Scientist: How does a small protein grip a surface where oily side chains lie among charged and polar ones? It has to displace water without leaving those polar groups stranded. That is the problem for a 71-residue minibinder against a Streptomyces anti-anti-sigma factor.

The target sequence, possibly one domain of the protein, is: MIRYRGSGRATVYLEGEIDRTTVPAVRAALAACVANGVTEIDVELAAVGFCDASGLNVFLEVSQHLAASEGELRLHHPAPVVSRLLDLTGTGFLLAEESSGVEQPPAETTQPSSGAA

The starting binder is: SRSRRKEVLRQFVLNIGYYPDIDAEGAIRKLVSKIPIETEEDIRDLYRILRFMGFDISEEEFRRMLRRALQ

Folding the sequences together gives this model.
Amino acid sequence: MIRYRGSGRATVYLEGEIDRTTVPAVRAALAACVANGVTEIDVELAAVGFCDASGLNVFLEVSQHLAASEGELRLHHPAPVVSRLLDLTGTGFLLAEESSGVEQPPAETTQPSSGAA
Amino acid sequence: SRSRRKEVLRQFVLNIGYYPDIDAEGAIRKLVSKIPIETEEDIRDLYRILRFMGFDISEEEFRRMLRRALQ
């Protein structure tokens, strides 16, 4: 699910597992943000239970792409296993700072759920 | 050196996503050629990295491959 927040910003809510079989869908969602002029992508990982290196590579590729437009990609609320991946690879710069003020989607709990079916 | 270890692991992870034909033993050989494996913790961390890279191998299989790579 993608929530566009205005001012070139979007939040992408992922769930389940991020691996070689799901990466194409994750890449497509992030590319859709870029195609809509988004330069600041927040990725919500609270519902993601696993991420492997293929998922990490997608985030790194998009982060590099956004950097060319002076934007960035930030990861929020990684499960412990995802945090371990970022630590072991030294890619913790992808993590949102807990003081960033974008921690969760509090205001959109009643949003239209066309994708909920 | 611990920072260098993380940099080697990061670069390897970044490149493995573009080389879908590499197998677990090939990945092990590349990593051990670049970073020393000195402690049991180093071995466990290497195994964790391989699992994160999507290799579904047992610890026993991994340790056999590691021994071959260190010969």

Colleague: All the structures and changes in binding here come from computation, not measurement. Each variant is compared with the baseline, the best design up to that point. Edits are always in the binder, and I label the target's residues as such.

Scientist: What does D45R/R48Y do in helix 3?

Colleague: The starting binder can't be placed reliably on the target, so its residues have no known partners. This variant ranks lower. Its own placement is also uncertain, which leaves the loss unexplained.

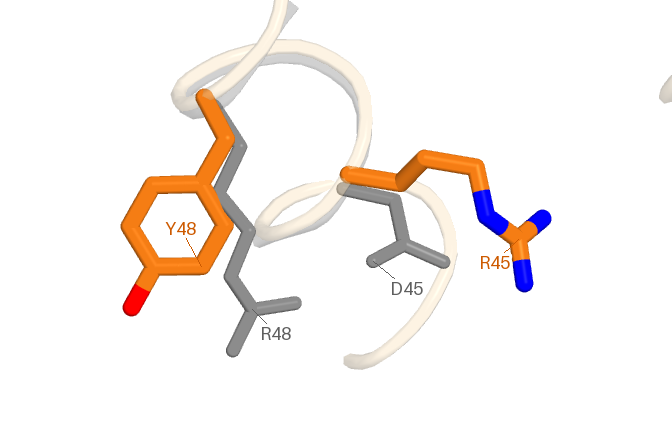
D45R/R48Y, with the old binder overlaid on the new pose, old side chains in gray and new ones in orange; target residues, blue in close-ups, are too distant to appear. Throughout, dashed lines are the polar contacts of just the one model drawn; a bond that most other predictions lack is treated as absent in the text.

Scientist: And R10E, reversing a charge in helix 1?

Colleague: It is predicted to be deleterious. Without a dependable pose, I can't say what either charge faces.

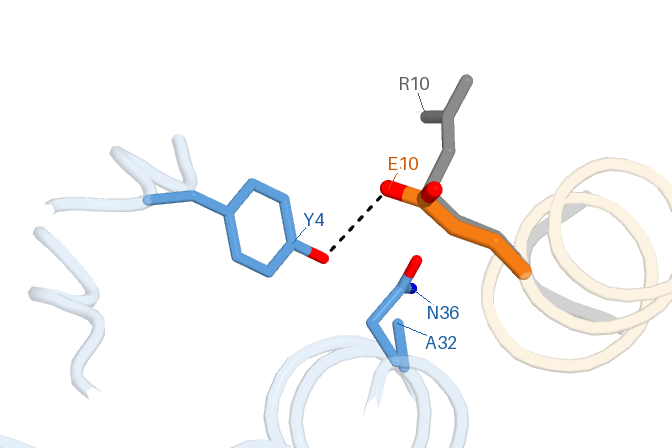
R10E with target Y4, A32 and N36, the old binder overlaid on the new pose.

Scientist: K6I/F52K removes a lysine from helix 1 and puts one in helix 3. How does it fare?

Colleague: Lower than the baseline, with no trustworthy contacts to show which edit matters.

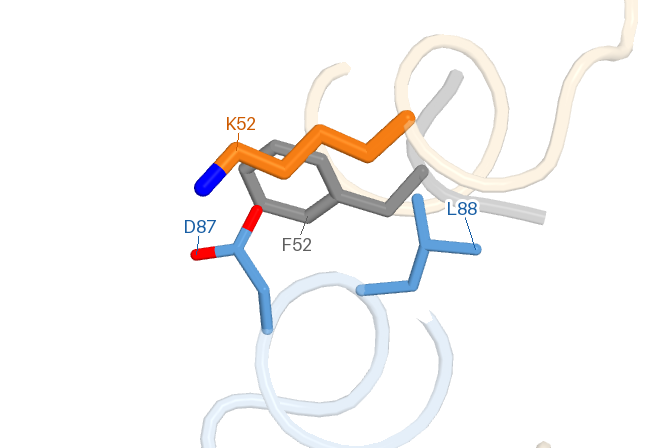
F52K with target D87 and L88, the old binder overlaid on the new pose.

Scientist: What about K6F/L14N, both in helix 1?

Colleague: Adding a ring at one position and an amide at the other is predicted to be deleterious. The pose stays unresolved.

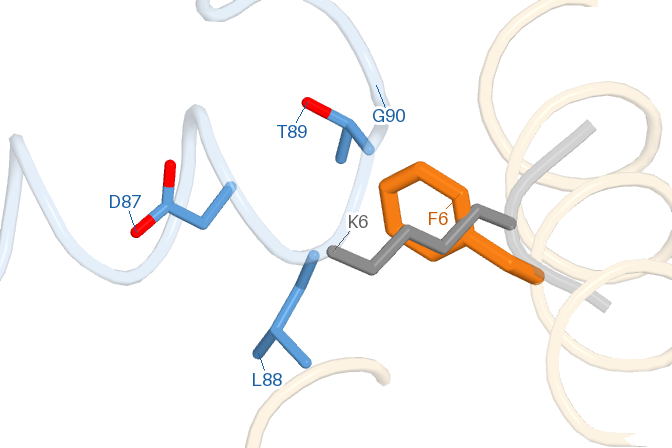
K6F with target D87, L88, T89 and G90.

Scientist: Does Y18R, in the same helix, change anything?

Colleague: It is predicted to be about neutral, and neither side chain has an identifiable partner. The baseline keeps Y18.

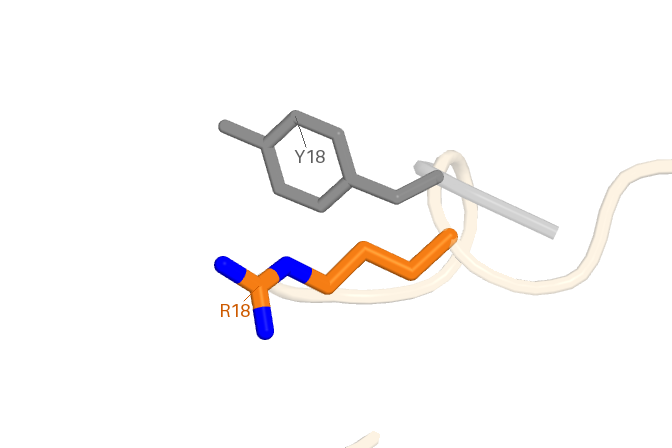
Y18R, the old binder overlaid on the new pose, with no target residue near enough to draw.

Scientist: I16M/F52M puts flexible methionines in helices 1 and 3. What follows?

Colleague: The variant ranks lower. Both positions remain hydrophobic, but where they meet the target is unclear.

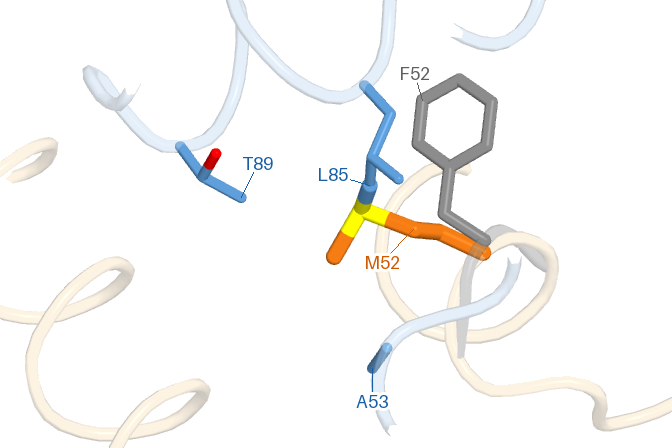
F52M with target A53, L85 and T89, the old binder overlaid on the new pose.

Scientist: And K6E/F52A?

Colleague: Reversing the charge and removing the ring together are predicted to be deleterious, again without a firm structure to explain why.

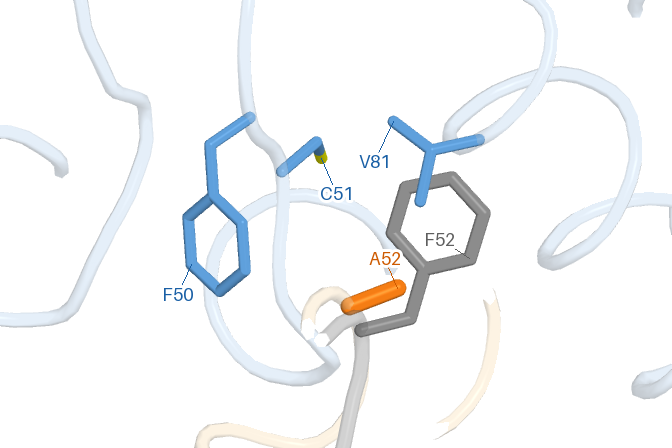
F52A with target F50, C51 and V81, the old binder overlaid on the new pose.

Scientist: How about K6I/F52P at those positions?

Colleague: That ranks lower too. Proline can disrupt a helix, though the uncertain pose offers no evidence for that here.

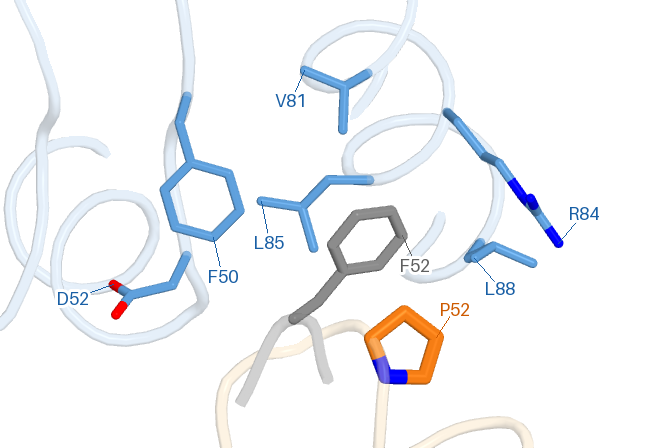
F52P with target F50, V81, R84, L85 and L88.

Scientist: I49T/F52D makes helix 3 more polar. Where does it rank?

Colleague: Below the starting design, which remains the baseline. Lost hydrophobic surface might contribute, but I have no reliable contacts to check.

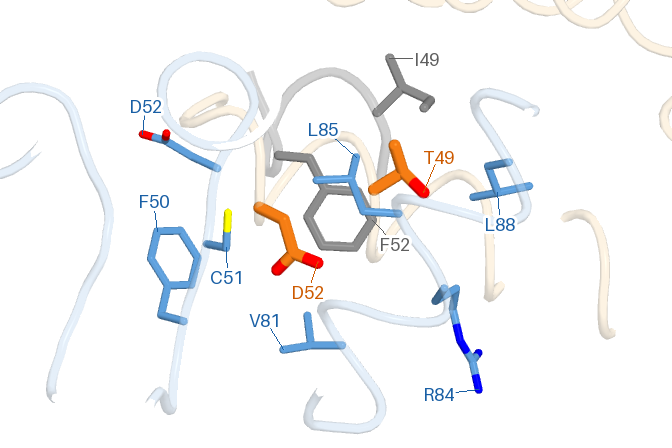
I49T/F52D with target F50, V81, R84, L85 and L88.

Scientist: What happens with L9F/I16M in helix 1?

Colleague: The partners of L9 and I16 are unknown. This variant ranks far higher and becomes the baseline. It has a well-defined pose, with F9 against target L88 and M16 against target A53. A broader ring and a more flexible chain plausibly fit those nonpolar surfaces better, but the credit belongs to the pair.

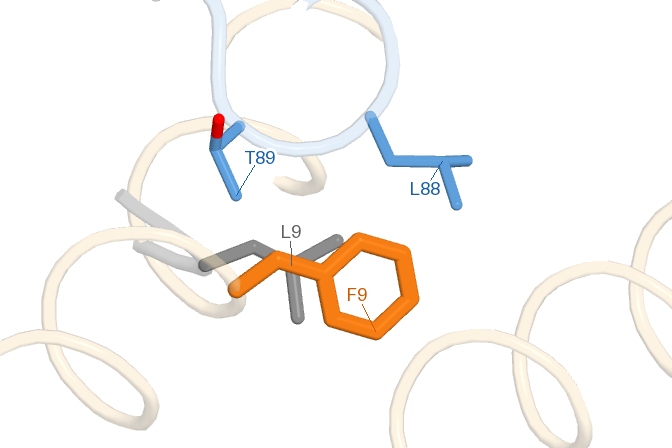
L9F with target L88 and T89.

Scientist: On that baseline, what does G17Q/R48E do?

Colleague: G17, in helix 1, has no persistent target contact. R48, in helix 3, lies against target R84 and L88, bringing two positive charges together. The pair is predicted to be strongly beneficial, and both edits carry forward. E48 forms a salt bridge with target R84, while Q17 still lacks a steady partner. F9 now reaches target T89, and F52 gains target R84 and L88. Turning repulsion into attraction is the likely reason, although Q17 could also help by stabilizing its helix.

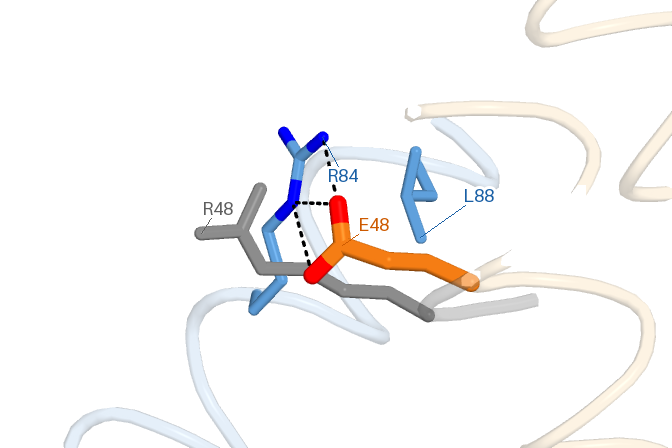
R48E with target R84 and L88.

Scientist: What about two glutamines, R10Q/F52Q?

Colleague: R10 rests on target T89 and T91. F52 sits among target F50, V81, R84, L85 and L88, and its backbone hydrogen-bonds to that of target A53. The variant ranks far lower and can no longer be placed with confidence. An amide probably suits that largely oily pocket poorly, but losing R10 may matter as well.

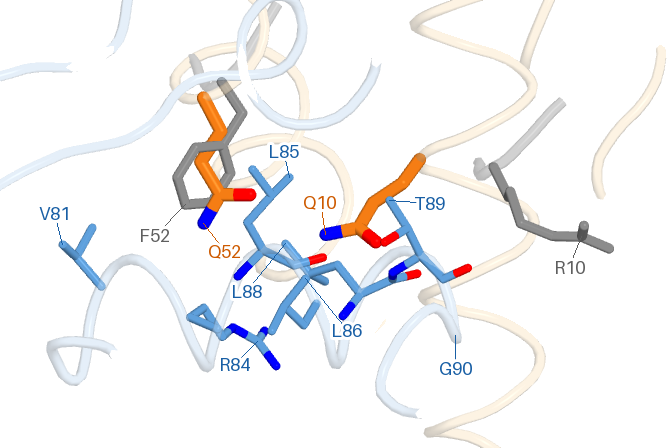
R10Q/F52Q overlaid on the earlier design's pose, with target V81, R84, L85, L88 and T89.

Scientist: And F52A alone?

Colleague: This cuts the ring in that pocket back to a methyl group, and it is predicted to be strongly deleterious. A52 keeps the backbone hydrogen bond to target A53 but loses the packing. With only one edit involved, this is good evidence that the side chain matters, presumably by filling the pocket.

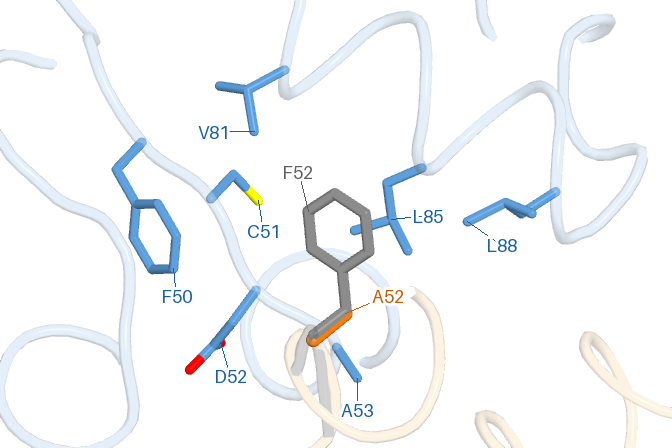
F52A with target F50, A53, V81, L85 and L88.

Scientist: How does E48D/F52Y compare?

Colleague: E48 both leans on target R84 and pairs with its charge, while F52 occupies the pocket. The ranking is essentially unchanged, so the baseline stays. The shorter D48 keeps the salt bridge without the packing. Y52 retains the phenylalanine's contacts and adds a hydrogen bond to the backbone of target V81. Preserving an acid and an aromatic ring seems sufficient, and the extra bond brings no net gain in this pair.

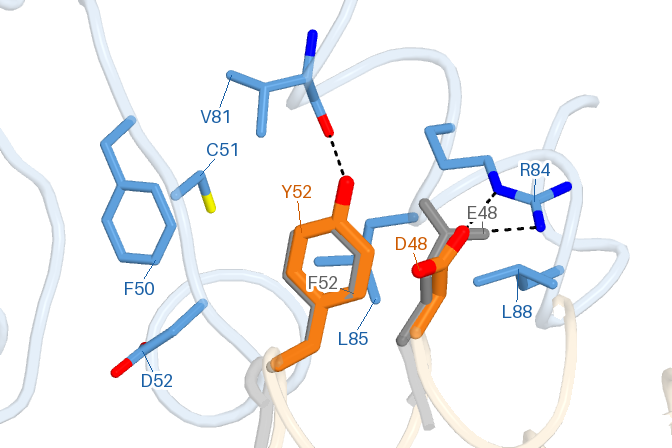
E48D/F52Y with target F50, V81, R84, L85 and L88.

Scientist: What if the pairing is F9L/F52Y?

Colleague: In the baseline, F9 spans target L88 and T89, and F52 has its pocket. This combination ranks far lower. L9 only grazes target L88, and K6 loses its packing there. Y52 keeps most pocket contacts and bonds to target V81, but no longer lies against target R84. Since tyrosine is tolerated alongside E48D, I suspect the smaller side chain at position 9.

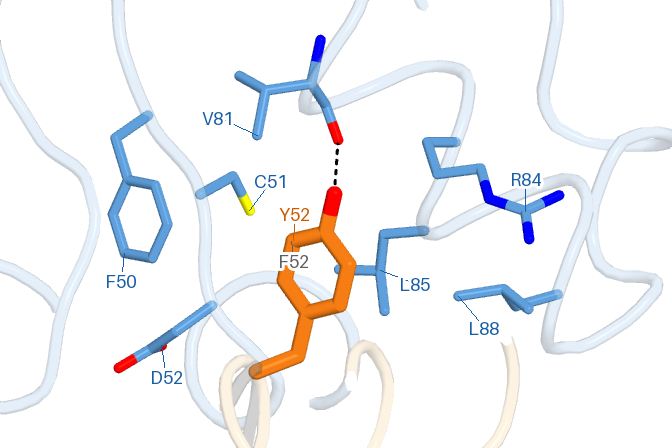
F52Y with target F50, V81, R84, L85 and L88.

Scientist: What does I49F do in helix 3?

Colleague: I49 touches target L88. The edit is predicted to be beneficial and joins the baseline. F49 contacts target T89 instead, and helix 1 gains contacts too: V13 meets target N57, the L14 backbone hydrogen-bonds to that same residue, and M16 reaches target S54. The larger side chain may adjust how the whole binder sits.

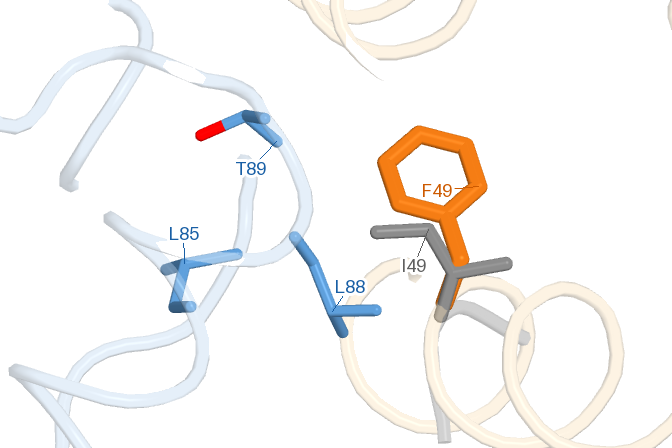
I49F with target L85, L88 and T89.

Scientist: And K6A/F52L?

Colleague: K6 makes a salt bridge with target D87, hydrogen-bonds to its backbone, and runs along target L88, T89 and G90. F52 is still in its pocket. The prediction is strongly deleterious. A6 touches only target T89. L52 keeps target V81, R84 and L85 but loses target F50, L88 and the backbone bond. V13 also parts from target N57, and M16 from target A53 and S54. Both replacements probably lack the necessary reach, though their shares can't be separated.

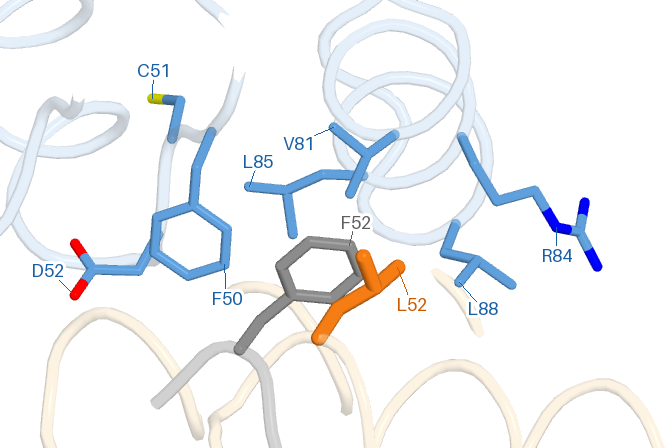
F52L with target F50, V81, R84, L85 and L88.

Scientist: Where does F52D/M53Y rank?

Colleague: F52 has the same pocket contacts, and its helix 3 neighbor M53 touches target A53. The variant ranks lower. Y53 keeps that contact. D52 retains the backbone bond and forms a salt bridge with target R84, but the pocket packing disappears and D45 loses its own bridge to that arginine. Exchanging one salt bridge for another apparently doesn't repay the missing ring, although the effect of M53Y isn't isolated.

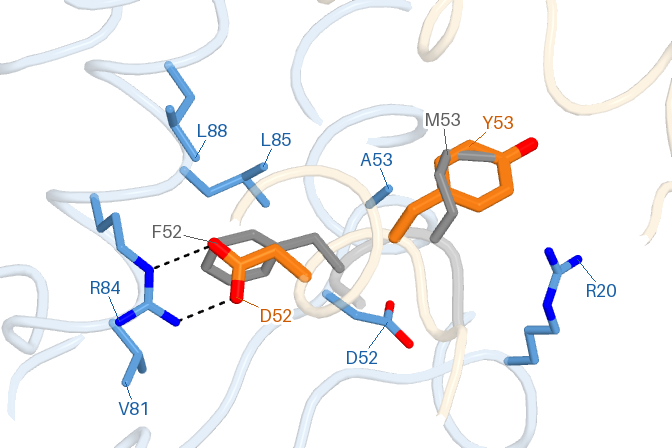
F52D/M53Y with target R20, A53, V81, R84, L85 and L88.

Scientist: Which design is best overall?

Colleague: The one carrying L9F/I16M/G17Q/R48E/I49F. It ranks far higher than the start and has a confidently predicted interface.

Its sequence is: SRSRRKEVFRQFVLNMQYYPDIDAEGAIRKLVSKIPIETEEDIRDLYEFLRFMGFDISEEEFRRMLRRALQ

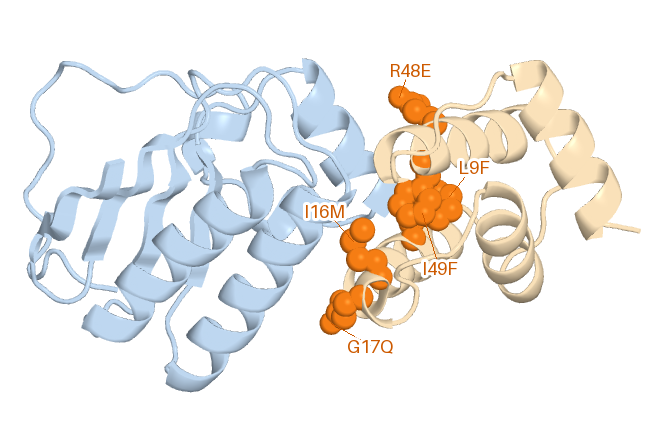
The final complex, with the target in pale blue, the binder in pale orange and side chains that differ from the start as orange spheres.

Scientist: So what does this target want from a binder?

Colleague: The predictions favor an aromatic center with complementary charges beside it. Position 52 should fill the pocket formed by target F50, V81, R84, L85 and L88, using phenylalanine or perhaps tyrosine. Phenylalanine is also favored at position 9, over target L88 and T89, and at position 49, against target T89.

Around that center, they favor acids at positions 45 and 48 facing target R84, lysine at 6 reaching target D87, and arginine at 10 along target T89 and T91. Nonpolar V13, L14, M16 and M53 cover the stretch from target A53 to L60. Most of these preferences rest on paired edits or modelled contacts, so they are less certain than those for F49 and F52.

The predictions argue against a positive charge beside target R84, against shortening the side chains at 6 or 9, and above all against giving up the ring at 52, even for a new salt bridge.